Mutating a minibinder against an MmcQ/YjbR family protein

The target was an MmcQ/YjbR family DNA-binding protein from Alphaproteobacteria.

Target sequence: MIRFRVPEGTATRMTPAAIDRFCRSLRGATRVVQWEGVIVFKVGGKMFAMLPRDDDGSGRELWFKADDAYYDTMKNAPGFRPCPYLARAHWVAVAQPARLPVDQIRAYIRRAHAVIAARLPRKTQLALGFEPPPRQVRRPPRGFDRMR

Starting binder sequence: EEEEVDEDDLNAFMRSMASTMAREMFGDAADARALMASLSESPEFRRFARRLLRRKRRREREEEQ

All structures and outcomes below were predicted by computer, and none was confirmed by experiment.

1. The first mutant carried T20Y, in helix 1 of the binder, where the threonine rested against target W35. It came out far behind in the prediction relative to the starting design, which served as the reference until bettered. The mutant could not be placed reliably on the target. Tyrosine is much larger than threonine, and its ring probably found too little room beside W35.

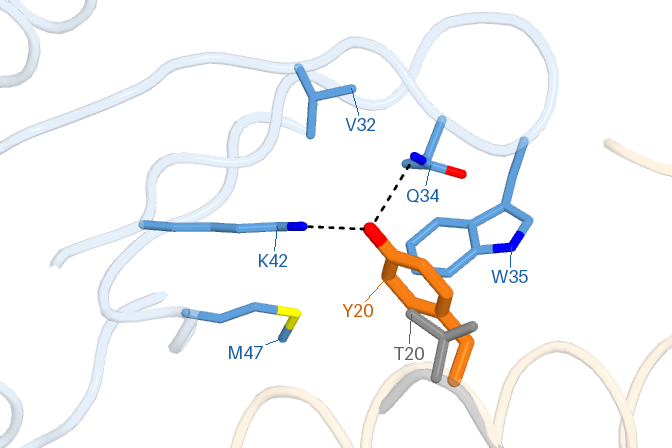
T20Y, with the old side chain in gray, the new one in orange, and target residues including Q34, W35 and K42 in blue. These views use one predicted model apiece and draw its polar contacts as dashes; some don't hold up in repeat predictions, and the text doesn't count them.

2. L39F changed a leucine in binder helix 2 that lay against target Y85. The prediction put this mutant behind the reference. F39 still touched Y85, so the contacts did not explain the setback, though a rigid ring may have suited the space less well than leucine.

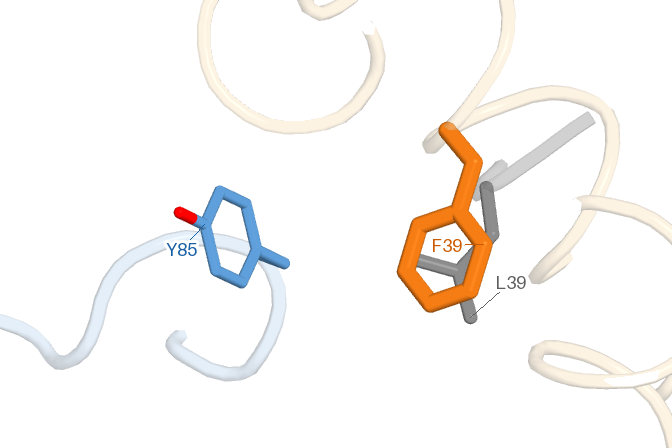
L39F beside target Y85.

3. M17L and M25D were made together in helix 1. Binder M17 had touched target W35, while M25 sat among target M47, L86 and W91. The pair came out far behind, with no dependable binding position predicted. Burying a charged aspartate among nonpolar side chains is costly, which made M25D the likelier cause, but neither mutation was tested alone.

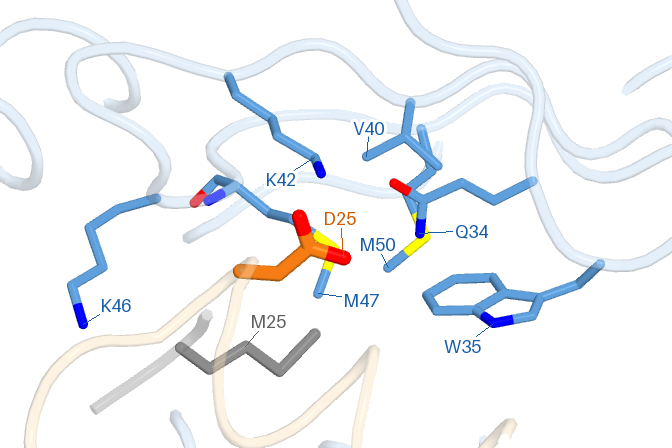
M25D, with the mutant laid onto the earlier design's pose near target W35, K42, M47 and M50.

4. A34Y replaced a helix 2 alanine that only grazed target R88. The mutant finished behind the reference in the prediction. Y34 lay along R88 and formed a hydrogen bond with it, yet these additions brought no net benefit. One possibility is that holding a flexible, exposed arginine in place cost more than the contact returned.

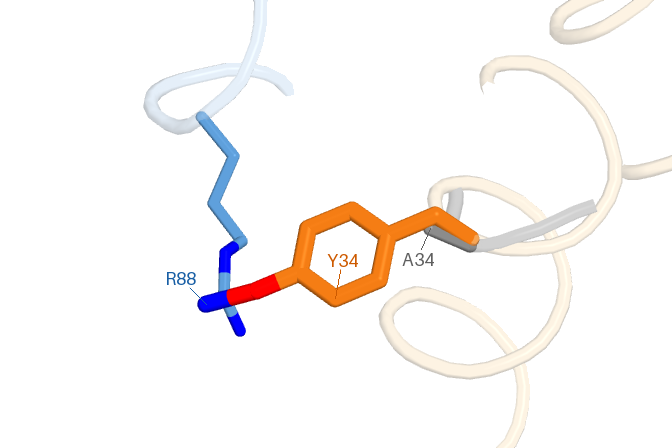
A34Y beside target R88.

5. In binder helix 1, M21S changed a methionine that leaned on target W35. This mutant came out behind. S21 made only faint contact with target W35, M47 and Y85. Elsewhere, binder E44, F48 and L52 picked up contacts with target P84, P52 and V38, respectively. These apparently could not make up for losing a long nonpolar side chain next to the tryptophan.

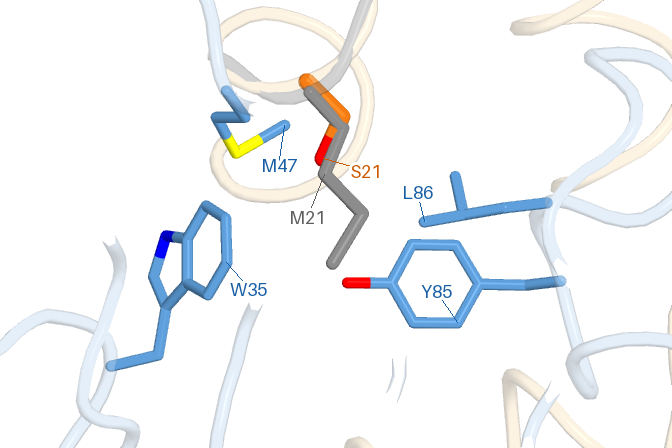
M21S with target W35, M47, Y85 and L86.

6. S38M altered a serine in binder helix 2 that had scarcely reached target R88. In the prediction, the mutant fell behind the reference. The methionine did settle against R88, so the contacts offered no clear reason. As with A34Y, adding bulk next to this arginine created a contact without improving the design.

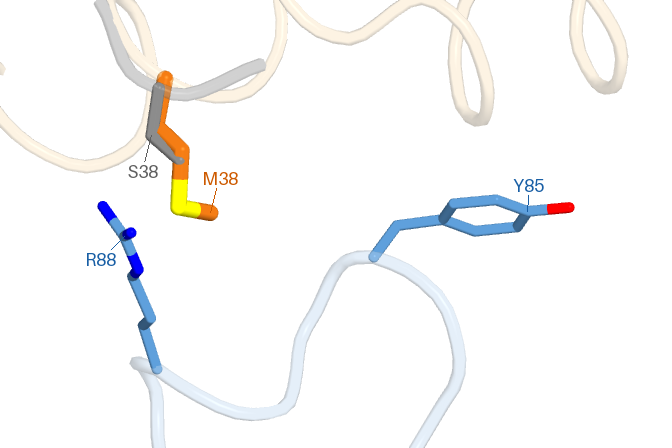
S38M near target Y85 and R88.

7. F13Y added a hydroxyl group to a phenylalanine in binder helix 1 that had no lasting contact with the target. The mutant came out ahead in the prediction and became the reference. Y13 just brushed target W35 and E36. Such light contact explained little, although a ring with a polar tip plausibly suited the boundary between a tryptophan and a glutamate.

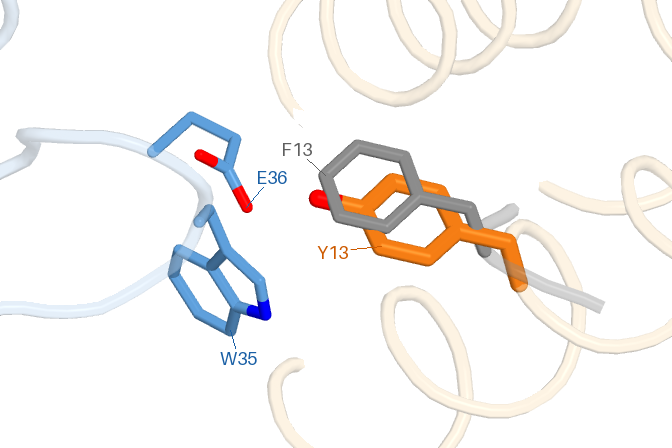
F13Y near target W35 and E36.

8. The next mutant combined M21V in helix 1 with K56N in helix 3. Binder M21 had contacted target W35, and K56 had lain against target E36. The prediction placed it behind the reference. V21 still met W35, but N56 hardly reached E36, and two close contacts disappeared: binder M17 with target W35, and binder E24 with target K42. Shortening position 21 may again have loosened helix 1, or removing a positive charge near E36 may have been responsible.

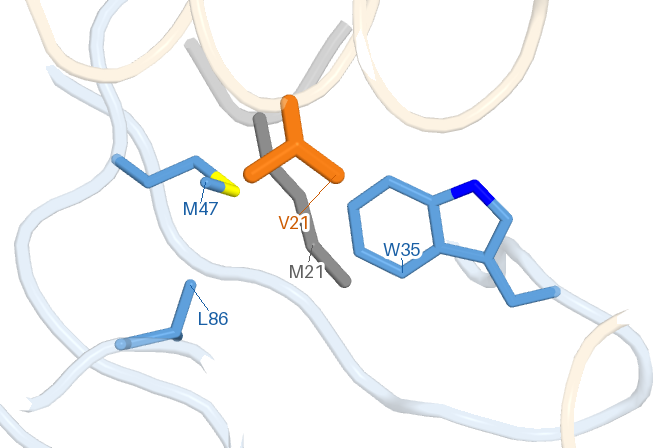
M21V with target W35, M47 and L86.

9. E24A in helix 1 was paired with F45L in helix 3. Binder E24 had touched target K42 and M47, forming a salt bridge with the first and a backbone-to-backbone hydrogen bond with the second. Binder F45 had rested on target Y85. Together the mutations left the design far behind in the prediction. A24 kept both interactions with M47 but lost K42, while L45 still touched Y85. The missing salt bridge was the most obvious suspect, though losing the aromatic ring at position 45 could also have contributed.

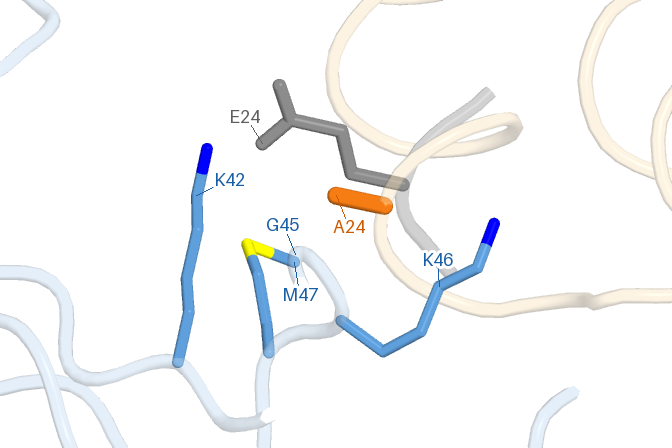
E24A with target K42, G45, K46 and M47.

10. F48Y changed a phenylalanine in binder helix 3 that sat against target Y85. This mutant moved ahead in the prediction and took over as the reference, now carrying both F13Y and F48Y. Y48 kept the Y85 contact and showed no new hydrogen bond, so the gain had no evident source in the contacts. The hydroxyl may have suited partly exposed surroundings while the ring continued to pack.

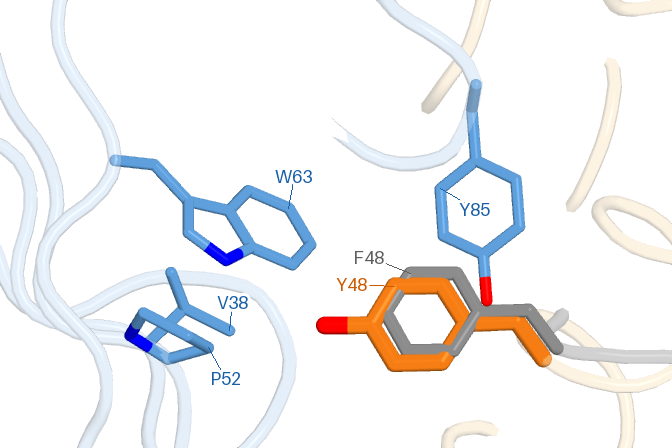
F48Y with target V38, P52, W63 and Y85.

11. M25I in helix 1 came with L52A in helix 3. In the current reference, binder M25 contacted target L86 and W91, and L52 only skimmed target W35 and E36. The double mutant came out behind. I25 kept both partners and added target M47, A52 remained marginal, and binder D31 gained a salt bridge with target R88. However, binder F26 lost its backbone hydrogen bond to target K46, and binder L35 and Y48 parted from target R88 and Y85, respectively. Branched isoleucine may have shifted the binder, or alanine may have left a gap; the two effects could not be separated.

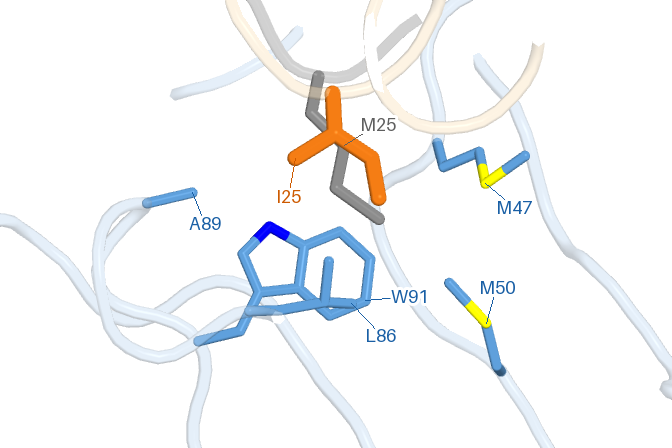
M25I among target M47, M50, L86, A89 and W91.

12. R59T replaced an arginine in binder helix 3 that formed a salt bridge with target E36. The mutant came out about level in the prediction, and the reference was kept. T59 had no persistent target contact, but binder Y13 now formed a hydrogen bond with E36. That bond may have compensated, or the salt bridge may have been worth little, as is common for exposed charge pairs.

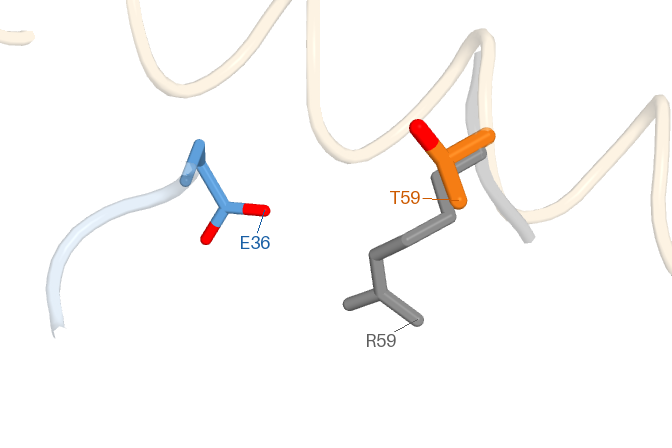
R59T beside target E36.

13. E24P returned to the helix 1 glutamate that paired with target K42 and shared a backbone hydrogen bond with target M47. The prediction left this mutant far behind, and no credible arrangement of the complex emerged. Like alanine, proline could not supply the salt bridge. It also lacks a backbone NH and tends to break helices, so it probably disturbed the backbone facing M47 as well.

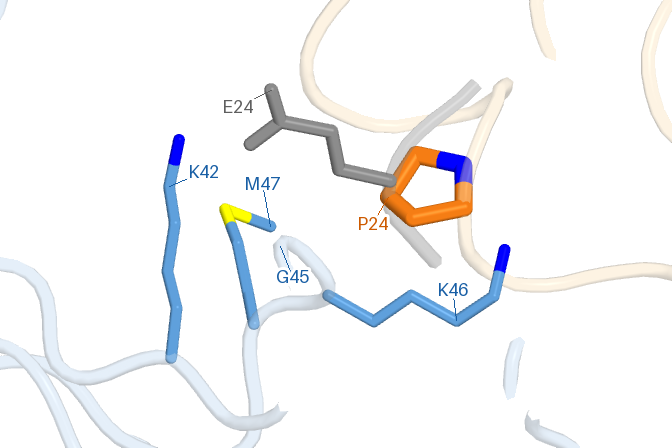
E24P with target K42, G45, K46 and M47.

14. L35I in helix 2 was combined with E44W in helix 3. Binder L35 had lain against target R88, and E44 against target Y85. This mutant came out far behind the reference. I35 lost steady contact with the target, while W44 covered both P84 and Y85 of the target. Binder M25 gained target M47, but the bond from binder F26 to target K46 was lost, along with the close contacts of binder Y48 with target Y85 and binder R55 with target R53. Such scattered losses suggested a displaced binder, which either the bulky tryptophan or the altered branching at position 35 could have caused.

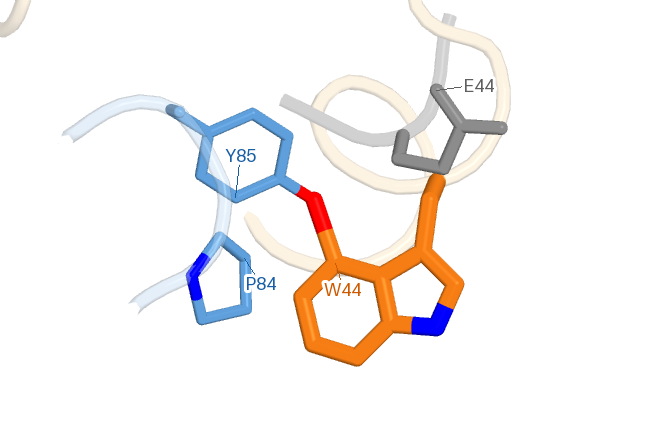
E44W beside target P84 and Y85.

15. F26L lay in the binder loop after helix 1, where the phenylalanine touched target A89 and its backbone formed a hydrogen bond with target K46. The prediction had the mutant roughly even with the reference, which stayed in place. L26 kept the A89 contact but not the hydrogen bond, and binder M25 gained contact with target M47. An aromatic ring therefore seemed unnecessary for covering A89.

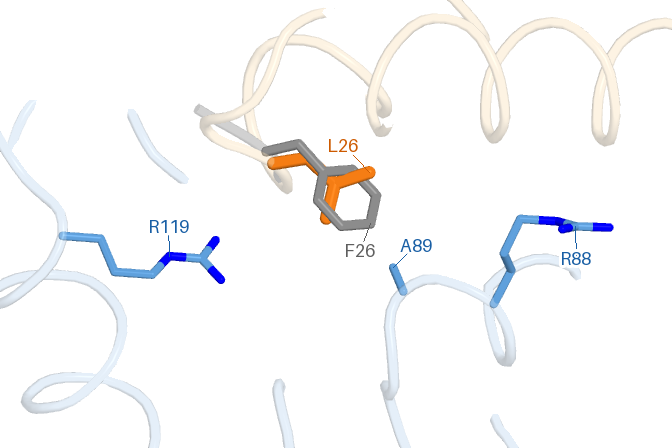
F26L near target R88, A89 and R119.

16. F26Y changed the same loop phenylalanine, with its contact to target A89 and backbone bond to target K46. It came out neither clearly ahead nor behind and was not carried forward. Y26 preserved both interactions and added a hydrogen bond to the backbone of target R88. That bond may merely have replaced one to water, and the position appeared to accept several large side chains about equally.

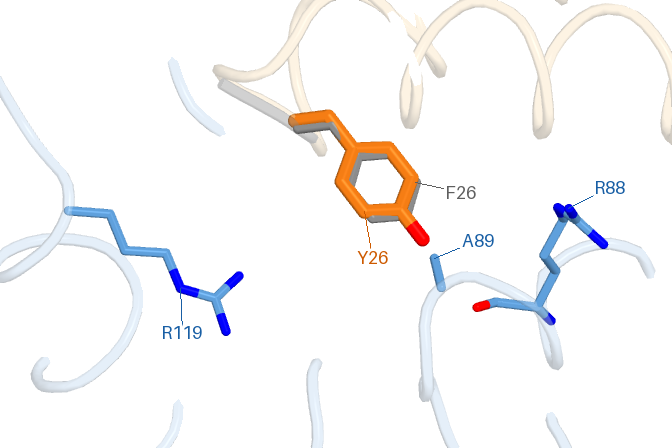
F26Y near target R88, A89 and R119.

17. Y13A removed the ring in binder helix 1 that lightly touched target W35 and E36. The mutant dropped behind the reference in the prediction. A13 made no steady target contact. Binder L35 lost target R88, while binder M25 and L52 gained target M47 and W35, respectively. Since tyrosine had now bettered both phenylalanine and alanine, its length and hydroxyl probably mattered, perhaps by reaching toward E36 or by steadying the binder's own helices.

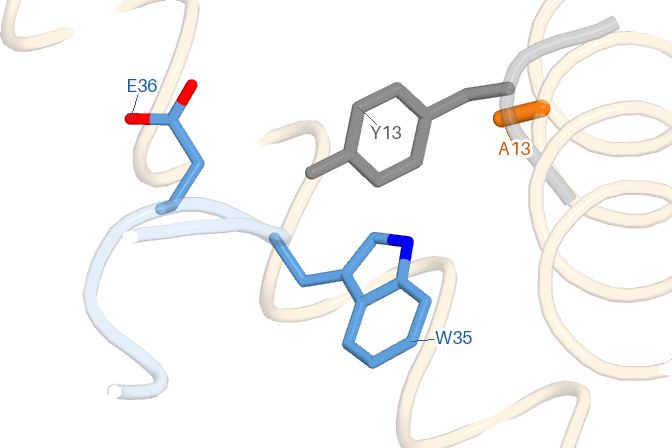
Y13A near target W35 and E36.

18. G27Q, in the loop after helix 1, was made with L52V in helix 3. Binder G27 had been at the very edge of contact with target K46, as had L52 with target W35 and E36. The pair came out ahead in the prediction and became the reference. Q27 reached target P121, V52 sat firmly against W35 and E36, and binder M25 gained target M47. Binder L35 lost target R88, and binder R51 lost a salt bridge with target D55. Glutamine may have usefully extended the interface, and compact valine may have fitted more closely, but neither could be credited alone.

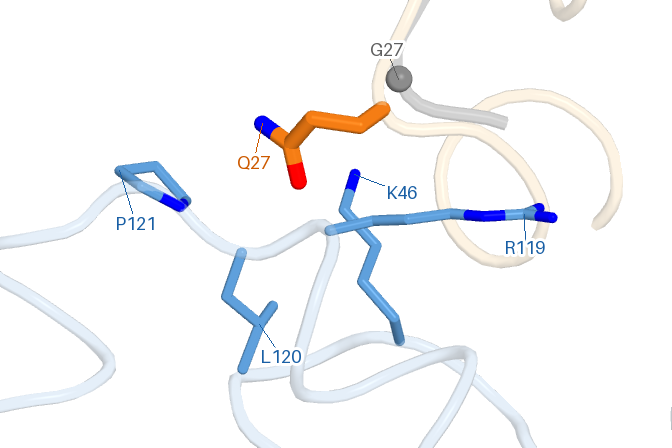
G27Q with target K46, R119, L120 and P121.

This last mutant was the best overall, carrying F13Y, G27Q, F48Y and L52V. It came out far ahead of the starting design in the prediction, with a confidently modelled interface.

Final binder sequence: EEEEVDEDDLNAYMRSMASTMAREMFQDAADARALMASLSESPEFRRYARRVLRRKRRREREEEQ

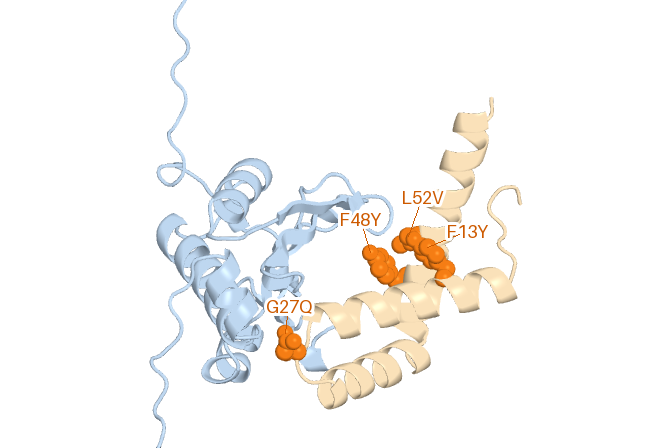
The whole final complex, with the target in pale blue, the binder in pale orange, and side chains that differ from the start as orange spheres.

The predictions favored a binder whose helix 1 fitted closely around target W35, with M17, a small residue such as T20, and a long nonpolar M21. They favored glutamate at binder position 24, paired with target K42 and backbone-bonded to target M47, and methionine at 25 against target M47, L86 and W91. Target Y85 anchored a second patch, best served among the designs tried by binder L39, E44, F45 and Y48. The preferences at 17, 25, 44 and 45 were less certain, because these positions changed only in pairs.

Around the edges, the predictions favored tyrosine at binder position 13 and, jointly, Q27 toward target P121 and V52 against target W35 and E36. Binder R55 and K56 stayed near the target's acidic E36, whereas R59 was dispensable. Position 26 accepted phenylalanine, leucine or tyrosine. The changes to avoid were a large ring at 20, a shorter side chain at 21, proline at 24, phenylalanine at 39, extra bulk at 34 or 38 beside target R88 and, probably, removing the charge at 24 or burying one at 25.